Interviewer: The target is a JAB domain-containing protein from Hyphomicrobiales.

Target sequence: MSRLRRKRMIFLAKGRLVTLADAVAQELARFAAPPESDREAGGILLGRYRGPHVEVLKCTTPMPEDRRTRFGFVRQDKGHQEIASREWFESGGAVNFVGEWHTHPERHPTPSWVDRRSWRKQLRRHKSDPLVFIIVGTAATYCEIGSDGHLVAMGKIG

Starting minibinder: MSRREREDEEDLERLIEKLSPENRAEVRRIIETSPSPEDRIDRAWALVDRIERNATEENEETAITDATILIKILDVFEEMERQ

Here is the predicted structure of the unmutated complex.
């Protein structure tokens, strides 16, 4: 196998693109496999803004102090913020918090009203920036982007 | 030139040839005239943005195809830098 290539996931809606670097897509996929745990996983997304587009370059994963249940994931571990701060500093401010992700146990996840309420709360905290919200299911990945107080579902195009 | 570099250049050429003629020419210009790998990446993203903003109902399918190919080209650009 001499031709392994990185493959981004690509999402599109209303003139906005969101890309997940191959390393991010692979990391998220590891948590889509339910045999290790029936608890939801999650973390933050780190990346760059490219005009209206978002390039997701890194993610965090569950940490010891996070609250994980069958029905939800609540980020509580200080490590998520520590990683975000380190990446921001090391990149000269180019790599930022750009959103969050969590898992659902179903094949084709859709957000709950609780998910969207939490996402709107995040949008209020980050008023100027579009934010990416990802739900990882066992067969598909769901993506929304939030901007100007609005959440828009995105289609996967590659 | 290493084996990896040769494979990256071959993949890049294969992707460029799949673009519509106008965007193929734009990508070749970006490669020829960009002063650094970072500028090349920035200019490729600017082209993606222009394609999305200029999309019409008549050319939508071509615009989506070209944007998708450009994202793959960006992957190759980044892989060439990791050597």
């Amino acid at each position: 196998m001499s031709r392994l290539r990185r493959k981004r996931m690509i999402f599109l809606a209303k003139g906005r693109l969101v890309t997940l670097a191959d390393a991010v897509a692979q990391e998220l996929a590891r948590f889509a496999a339910p045999p290790e745990s029936d608890r939801e996983a999650g973390g933050i997304l780190l990346g760059r803004y490219r005009g209206p587009h978002v390039e997701v370059l890194k993610c965090t994963t569950p940490m010891p102090e996070d609250r994980r249940t069958r029905f939800g994931f609540v980020r509580q571990d200080k490590g998520h913020q520590e990683i975000a701060s380190r990446e921001w500093f090391e990149s000269g401010g180019a790599v930022n918090f750009v959103g969050e992700w969590h898992t659902h146990p179903e094949r084709h996840p859709t957000p709950s009203w609780v998910d969207r309420r939490s996402w709107r709360k995040q949008l209020r905290r980050h008023k100027s920036d579009p934010l990416v919200f990802i739900i990882v299911g066992t067969a598909a990945t769901y993506c929304e982007i939030g901007s100007d107080g609005h959440l828009v579902a995105m289609g996967k195009i590659g | 030139m290493s084996r990896r570099e040769r494979e990256d250049e071959e993949d890049l050429e294969r992707l460029i040839e799949k673009l519509s003629p106008e965007n193929r020419a734009e990508v070749r210009r970006i490669i020829e005239t960009s002063p650094s790998p970072e500028d090349r990446i920035d200019r490729a993203w600017a082209l993606v943005d222009r394609i999305e903003r200029n999309a019409t109902e008549e050319n939508e399918e071509t615009a989506i195809t070209d944007a998708t190919i450009l994202i793959k080209i960006l992957d190759v650009f980044e892989e060439m830098e990791r050597q």

Designer: All structures and binding outcomes here are predicted by computation rather than measured.

Interviewer: The first round combines Asp42→Tyr, Trp45→Ser and Glu78→Trp in the binder. What happens?

Designer: The variant ranks far lower than the start, which remains the current lead. In the binder's third helix, Asp42 forms a salt bridge with target Arg50, while Trp45 lies against target strand residues Arg50, His53 and Glu55. Binder Glu78 sits near the similarly charged target Glu55. The variant has no reliable placement. Losing a charge pair and a broad ring may outweigh any relief from repulsion, but the three effects cannot be separated.

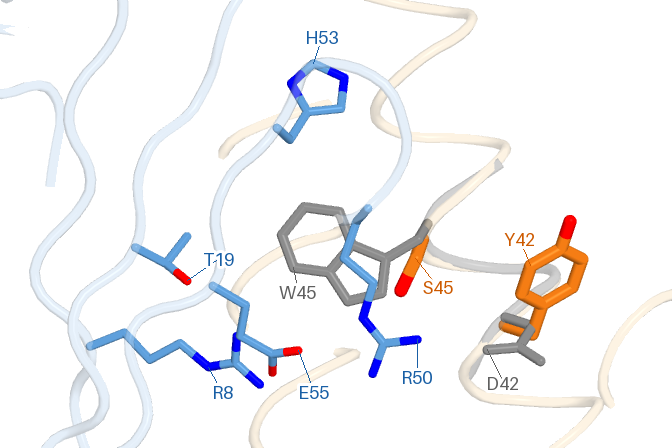
Trp45→Ser and Asp42→Tyr are laid onto the starting pose near target Arg50, His53 and Glu55, with old side chains gray, new ones orange and target residues blue. These views use one predicted model apiece and draw its polar contacts as dashes; some don't hold up in repeat predictions, and the text doesn't count them.

Interviewer: What about Trp45→Phe alone?

Designer: Predicted affinity decreases sharply, and the binder's position becomes uncertain. Phenylalanine is still aromatic, but it is smaller and lacks the ring NH. Tryptophan's double ring is probably needed to span target Arg50, His53 and Glu55.

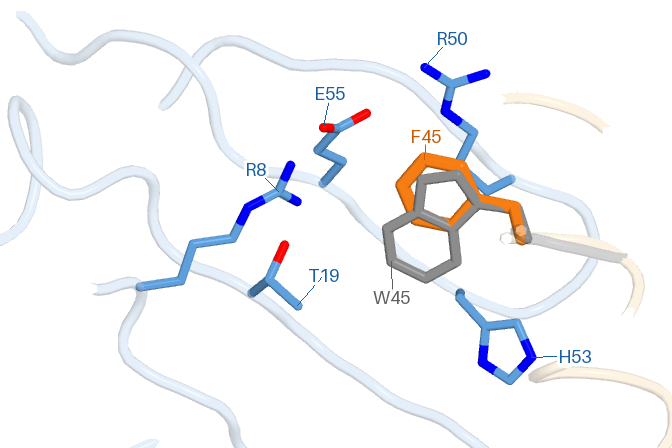
Trp45→Phe is overlaid on the starting pose beside target Arg50, His53 and Glu55.

Interviewer: How do Asp11→Glu, Thr68→Ala and Lys72→Gln fare together?

Designer: The modelled interface improves greatly, and all three enter the current lead. In the binder's first helix, Asp11 has salt bridges to target Arg3 and Arg5, whereas Glu11 only grazes Arg5. In its fourth helix, position 68 stays in faint contact with target Ile10 and Ile157, and Gln72 brushes target Lys7, where Lys72 has no consistent partner.

The gains appear elsewhere: binder Arg4 and Glu52 settle against target Arg3 and His53 respectively, and binder Glu79 forms a salt bridge with that same Arg3. Removing a positive charge near this basic target loop may help, but no single substitution can take the credit.

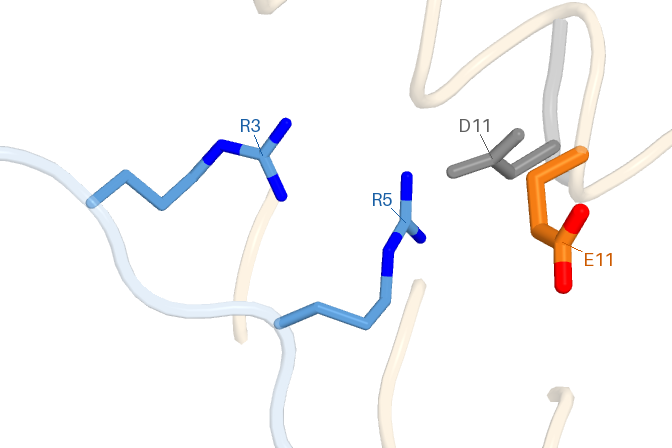
Asp11→Glu is shown with target Arg3 and Arg5.

Interviewer: What does Leu74→Met do?

Designer: It ranks higher and is carried forward. Either side chain at this fourth-helix position only skims target Arg8, so the direct contact doesn't explain the gain. Nearby, binder Asp75 now rests against target Lys7, and binder Arg82 against target Arg6. The flexible, unbranched methionine might let helix and loop fit together more closely.

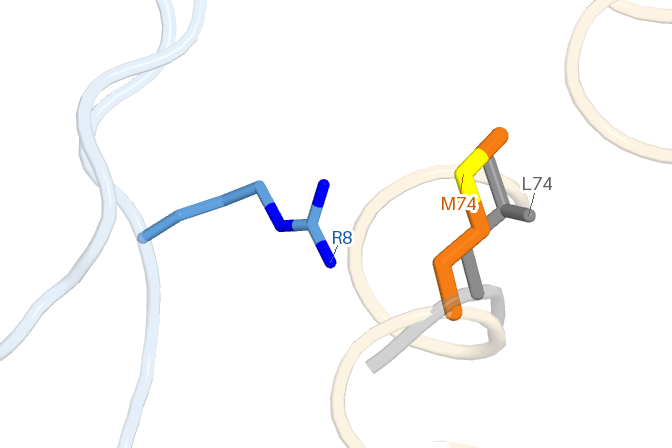
Leu74→Met appears beside target Arg8.

Interviewer: And Glu78→Gln?

Designer: Predicted affinity decreases, so glutamate stays. Although binder Glu78 is close to the negative target Glu55, in the current lead it also forms a salt bridge with target Arg8. Glutamine removes the like-charge pairing but offers Arg8 only a neutral hydrogen bond. The two contacts just gained disappear too, as does a salt bridge from binder Glu79 to target Arg6. The attraction seems to be worth more than the repulsion costs.

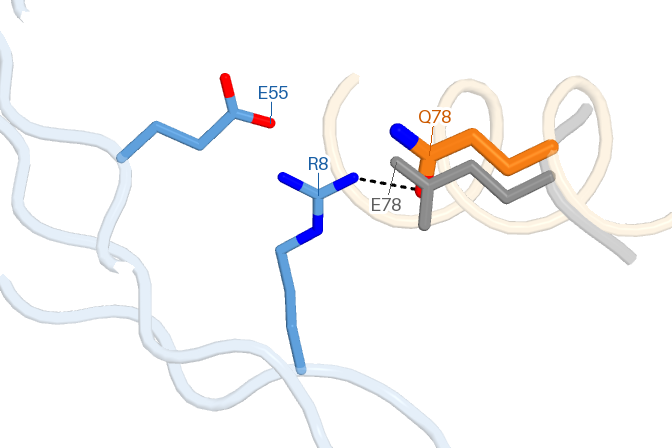
Glu78→Gln is drawn with target Arg8 and Glu55.

Interviewer: How does Asp75→Glu compare with the current lead?

Designer: The modelled interface deteriorates badly. Binder Asp75 nestles against target Lys7 and Arg8, holding the latter by both a salt bridge and a hydrogen bond to its backbone. Glutamate keeps the salt bridge, but loses the backbone bond and lies against target Arg6 instead. Binder Trp45 also parts from target Thr19, and binder Arg82 from target Arg6, though binder Glu52 reaches target Leu17. With the charge unchanged, the extra carbon is the likely problem, since hydrogen bonds demand precise distances.

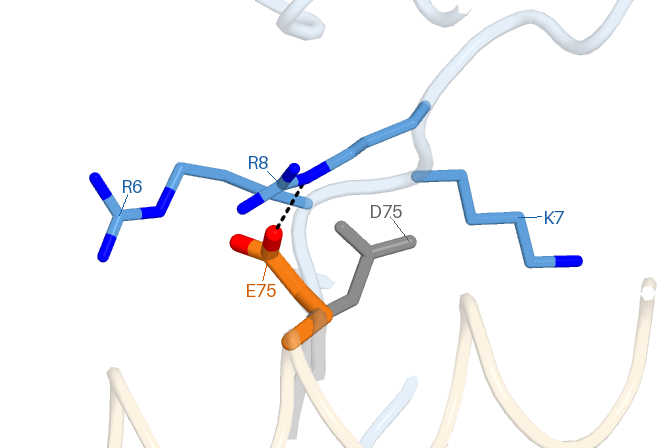
Asp75→Glu is shown alongside target Arg6, Lys7 and Arg8.

Interviewer: The next round has Glu7→Tyr, Asp49→His and Arg82→Gln. What is the result?

Designer: It ranks far lower. In the current lead, binder Glu7 lightly touches target Arg3 and Arg5, binder Asp49 hydrogen-bonds to target His53, and binder Arg82 leans on target Arg6 despite their shared charge. No dependable arrangement emerges for the variant. Removing two acids facing an arginine-rich surface could be costly, though the cause isn't isolated.

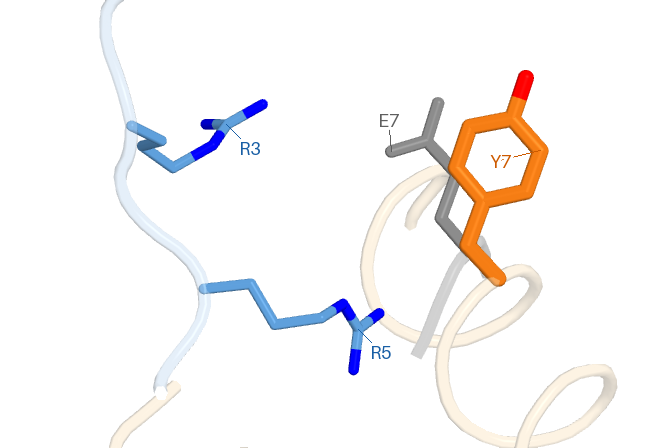
Glu7→Tyr appears with target Arg3 and Arg5.

Interviewer: What follows from Trp45→Phe, Met74→Val and Asp75→Lys?

Designer: A large decrease in predicted affinity, with no trustworthy bound structure. Phe45 has already fared poorly alone, and here it replaces a ring covering target Thr19, Arg50, His53 and Glu55. Binder Lys75 would put a positive charge where aspartate holds target Arg8. Both are plausible causes, while the effect of valine, at a position that hardly meets that arginine, is unknown.

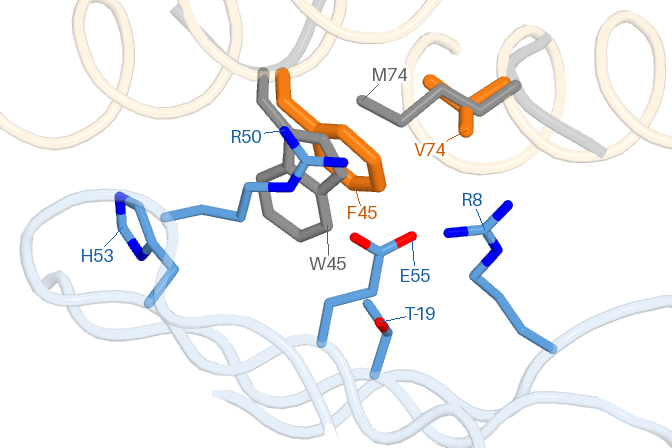
Trp45→Phe and Met74→Val are superimposed on the current lead's pose near target Arg8, Thr19, Arg50, His53 and Glu55.

Interviewer: Where does Asp49→Leu land?

Designer: Far lower in the ranking. Binder Asp49, one helical turn from Trp45, both touches target His53 and hydrogen-bonds to it. Leucine lies against target His53 and Arg50, but its side chain cannot make that bond. Elsewhere, binder Met74 gains contact with target Arg8, and binder Glu52 loses target Gly15. Added nonpolar contact apparently doesn't replace a polar partner for the histidine.

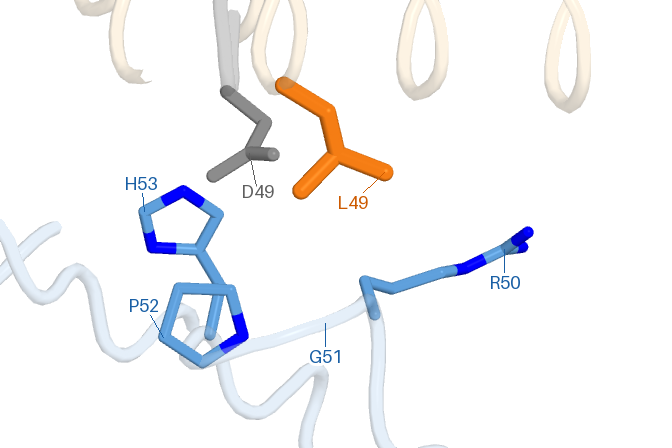
Asp49→Leu is drawn beside target Arg50, Gly51, Pro52 and His53.

Interviewer: What about Gln72→Phe?

Designer: The modelled interface deteriorates severely, and the binder can no longer be placed with confidence. Binder Gln72 makes only glancing contact with target Lys7, so lost contacts don't account for this. A bulky hydrophobic ring may simply fit poorly beside the charged loop.

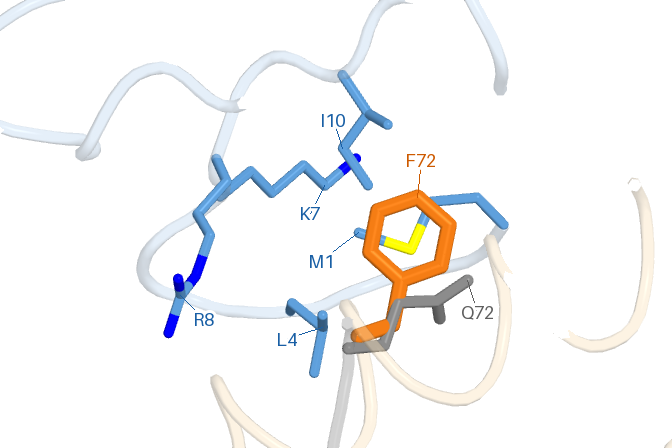
Gln72→Phe is shown with target residues including Lys7, Arg8 and Ile10.

Interviewer: How does the combination Trp45→Arg, Glu52→Leu and Ala67→Ile do?

Designer: Predicted affinity decreases steeply. In the current lead, binder Glu52 rests on target Gly15 and His53, and binder Ala67 just reaches target Leu17. The variant's contacts are too uncertain to read. Replacing the binder's tryptophan with a positive side chain beside target Arg50 is a likely cause, but this round cannot judge any of the three individually.

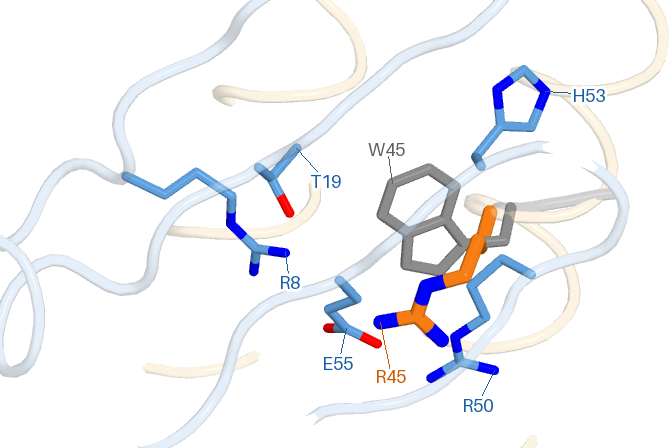
Trp45→Arg is laid onto the current lead's pose near target Thr19, Arg50, His53 and Glu55.

Interviewer: And Ala68→Lys with Glu79→Met and Arg82→Pro?

Designer: That variant ranks lower. Binder Lys68 makes fuller contact with target Ile157 than alanine does and hydrogen-bonds to its backbone. However, binder Glu79 has salt bridges to target Arg3 and Arg6, plus a hydrogen bond to the latter's backbone, whereas Met79 merely lies against Arg3. Binder Pro82 has no lasting contact, and proline can disturb a helix. Binder Asp8 also loses its salt bridge to target Arg5, and binder Asp75 lets go of target Lys7 and the Arg8 backbone. Losses along the loop probably outweigh the local gain.

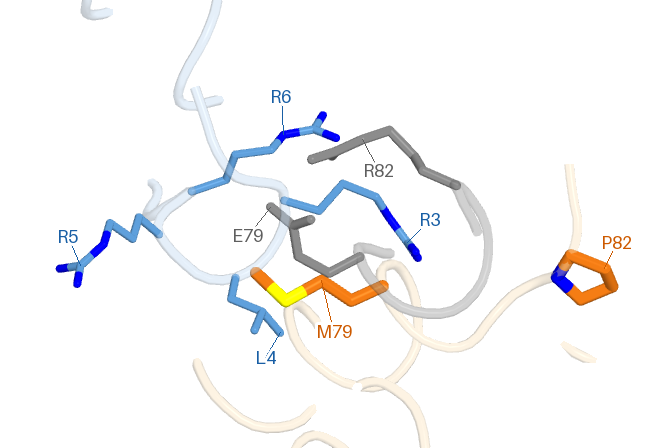
Glu79→Met and Arg82→Pro appear with target Arg3, Leu4, Arg5 and Arg6.

Interviewer: What happens with Trp45→Gln, Ile71→Trp and Arg82→Gln?

Designer: The modelled interface deteriorates greatly, leaving no credible placement. Binder Ile71 fits against target Arg8, Ile10 and Thr19, where tryptophan may be too large. The glutamines replace the binder's broad ring at 45 and the arginine touching target Arg6. The result matches the other Trp45 replacements, so it doesn't establish what position 71 tolerates.

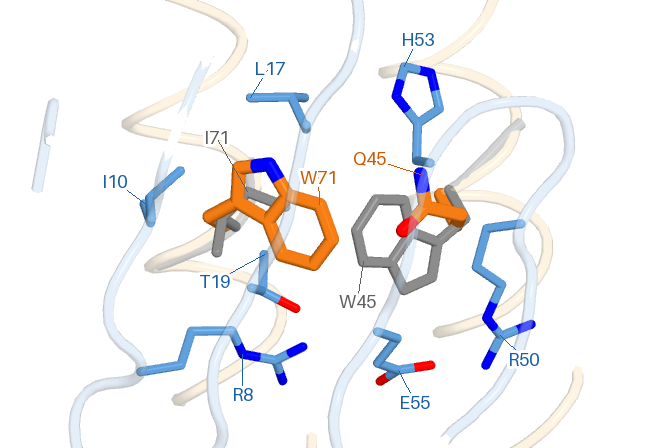
Trp45→Gln and Ile71→Trp are overlaid on the current lead's pose among target Arg8, Ile10, Thr19, Arg50 and His53.

Interviewer: What is the effect of Glu79→Arg?

Designer: Predicted affinity decreases by a wide margin. The binder gives up Glu79's salt bridges to target Arg3 and Arg6 and its backbone hydrogen bond, and the new arginine sits near the positive target Arg5. Binder Asp75 and Arg82 lose target Lys7 and Arg6 respectively, although binder Glu52 gains target Leu17. This single substitution supports the idea that the loop favors an acid here.

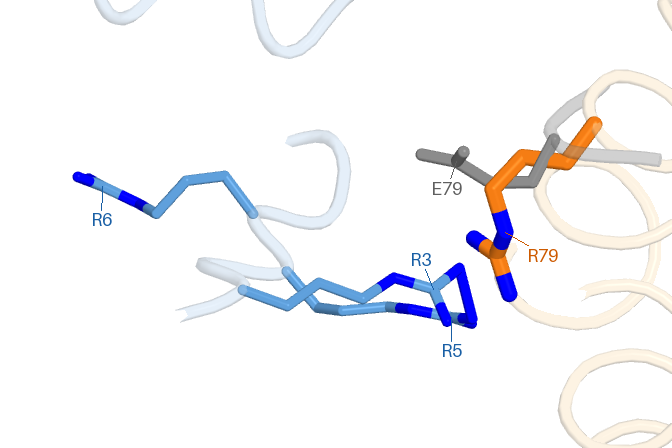
Glu79→Arg is shown with target Arg3, Arg5 and Arg6.

Interviewer: How does Glu52→Leu fare alone?

Designer: It ranks higher and becomes the current lead. At this third-helix position, glutamate contacts target Gly15 and His53. Leucine keeps Gly15 and exchanges the histidine for target Leu17, which binder Ile71 now meets too. A small hydrophobic cluster plausibly explains the gain. The same substitution appears in the much lower-ranked variant with Trp45→Arg and Ala67→Ile, showing how a combination can hide a useful change.

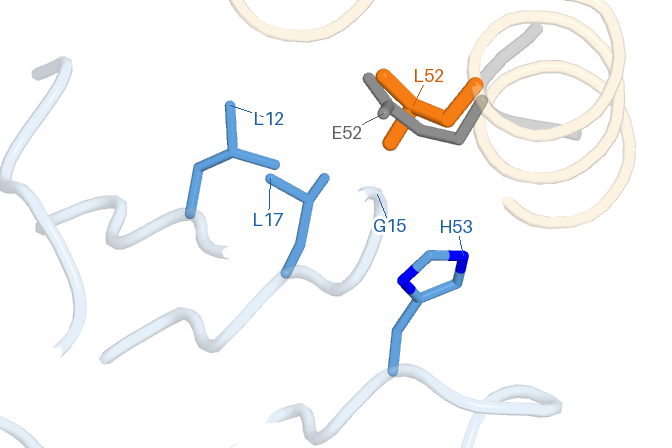
Glu52→Leu is drawn with target Leu12, Gly15, Leu17 and His53.

Interviewer: Which design ranks highest overall?

Designer: The one carrying Asp11→Glu, Glu52→Leu, Thr68→Ala, Lys72→Gln and Leu74→Met. It ranks far higher than the start, and its interface is confidently predicted.

Final sequence: MSRREREDEEELERLIEKLSPENRAEVRRIIETSPSPEDRIDRAWALVDRILRNATEENEETAITDAAILIQIMDVFEEMERQ

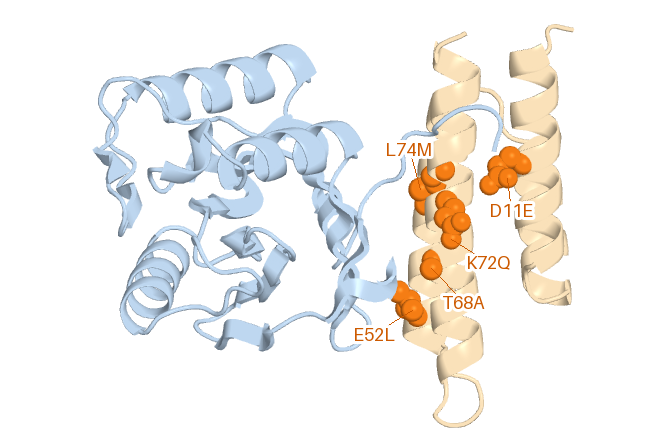
The final complex has the target in pale blue and the binder in pale orange, with side chains that differ from the start as orange spheres.

Interviewer: So what does this target want from a binder?

Designer: The predictions favor acids facing the target's basic loop from Arg3 to Arg8. The clearest cases are binder Asp75, whose short side chain suits the backbone hydrogen bond, and Glu78 and Glu79. Binder Glu7 and Asp8 add salt bridges to that loop, and Asp42 adds one to target Arg50, though none of these is tested alone.

Against the target's strands, they favor tryptophan at binder position 45 and aspartate at 49 as a hydrogen-bonding partner for target His53. Binder Leu52, Ile64 and Ile71 supply hydrophobic cover for target Ile10, Leu12 and Leu17, and methionine is preferred to leucine at binder position 74.

They disfavor replacing the binder's Trp45, even with phenylalanine, as well as lengthening Asp75, neutralizing Glu78, reversing the charge at 79, or placing leucine at 49 or phenylalanine at 72. Added hydrophobicity is favored where it meets a nonpolar partner such as target Leu17 and leaves the polar anchors intact.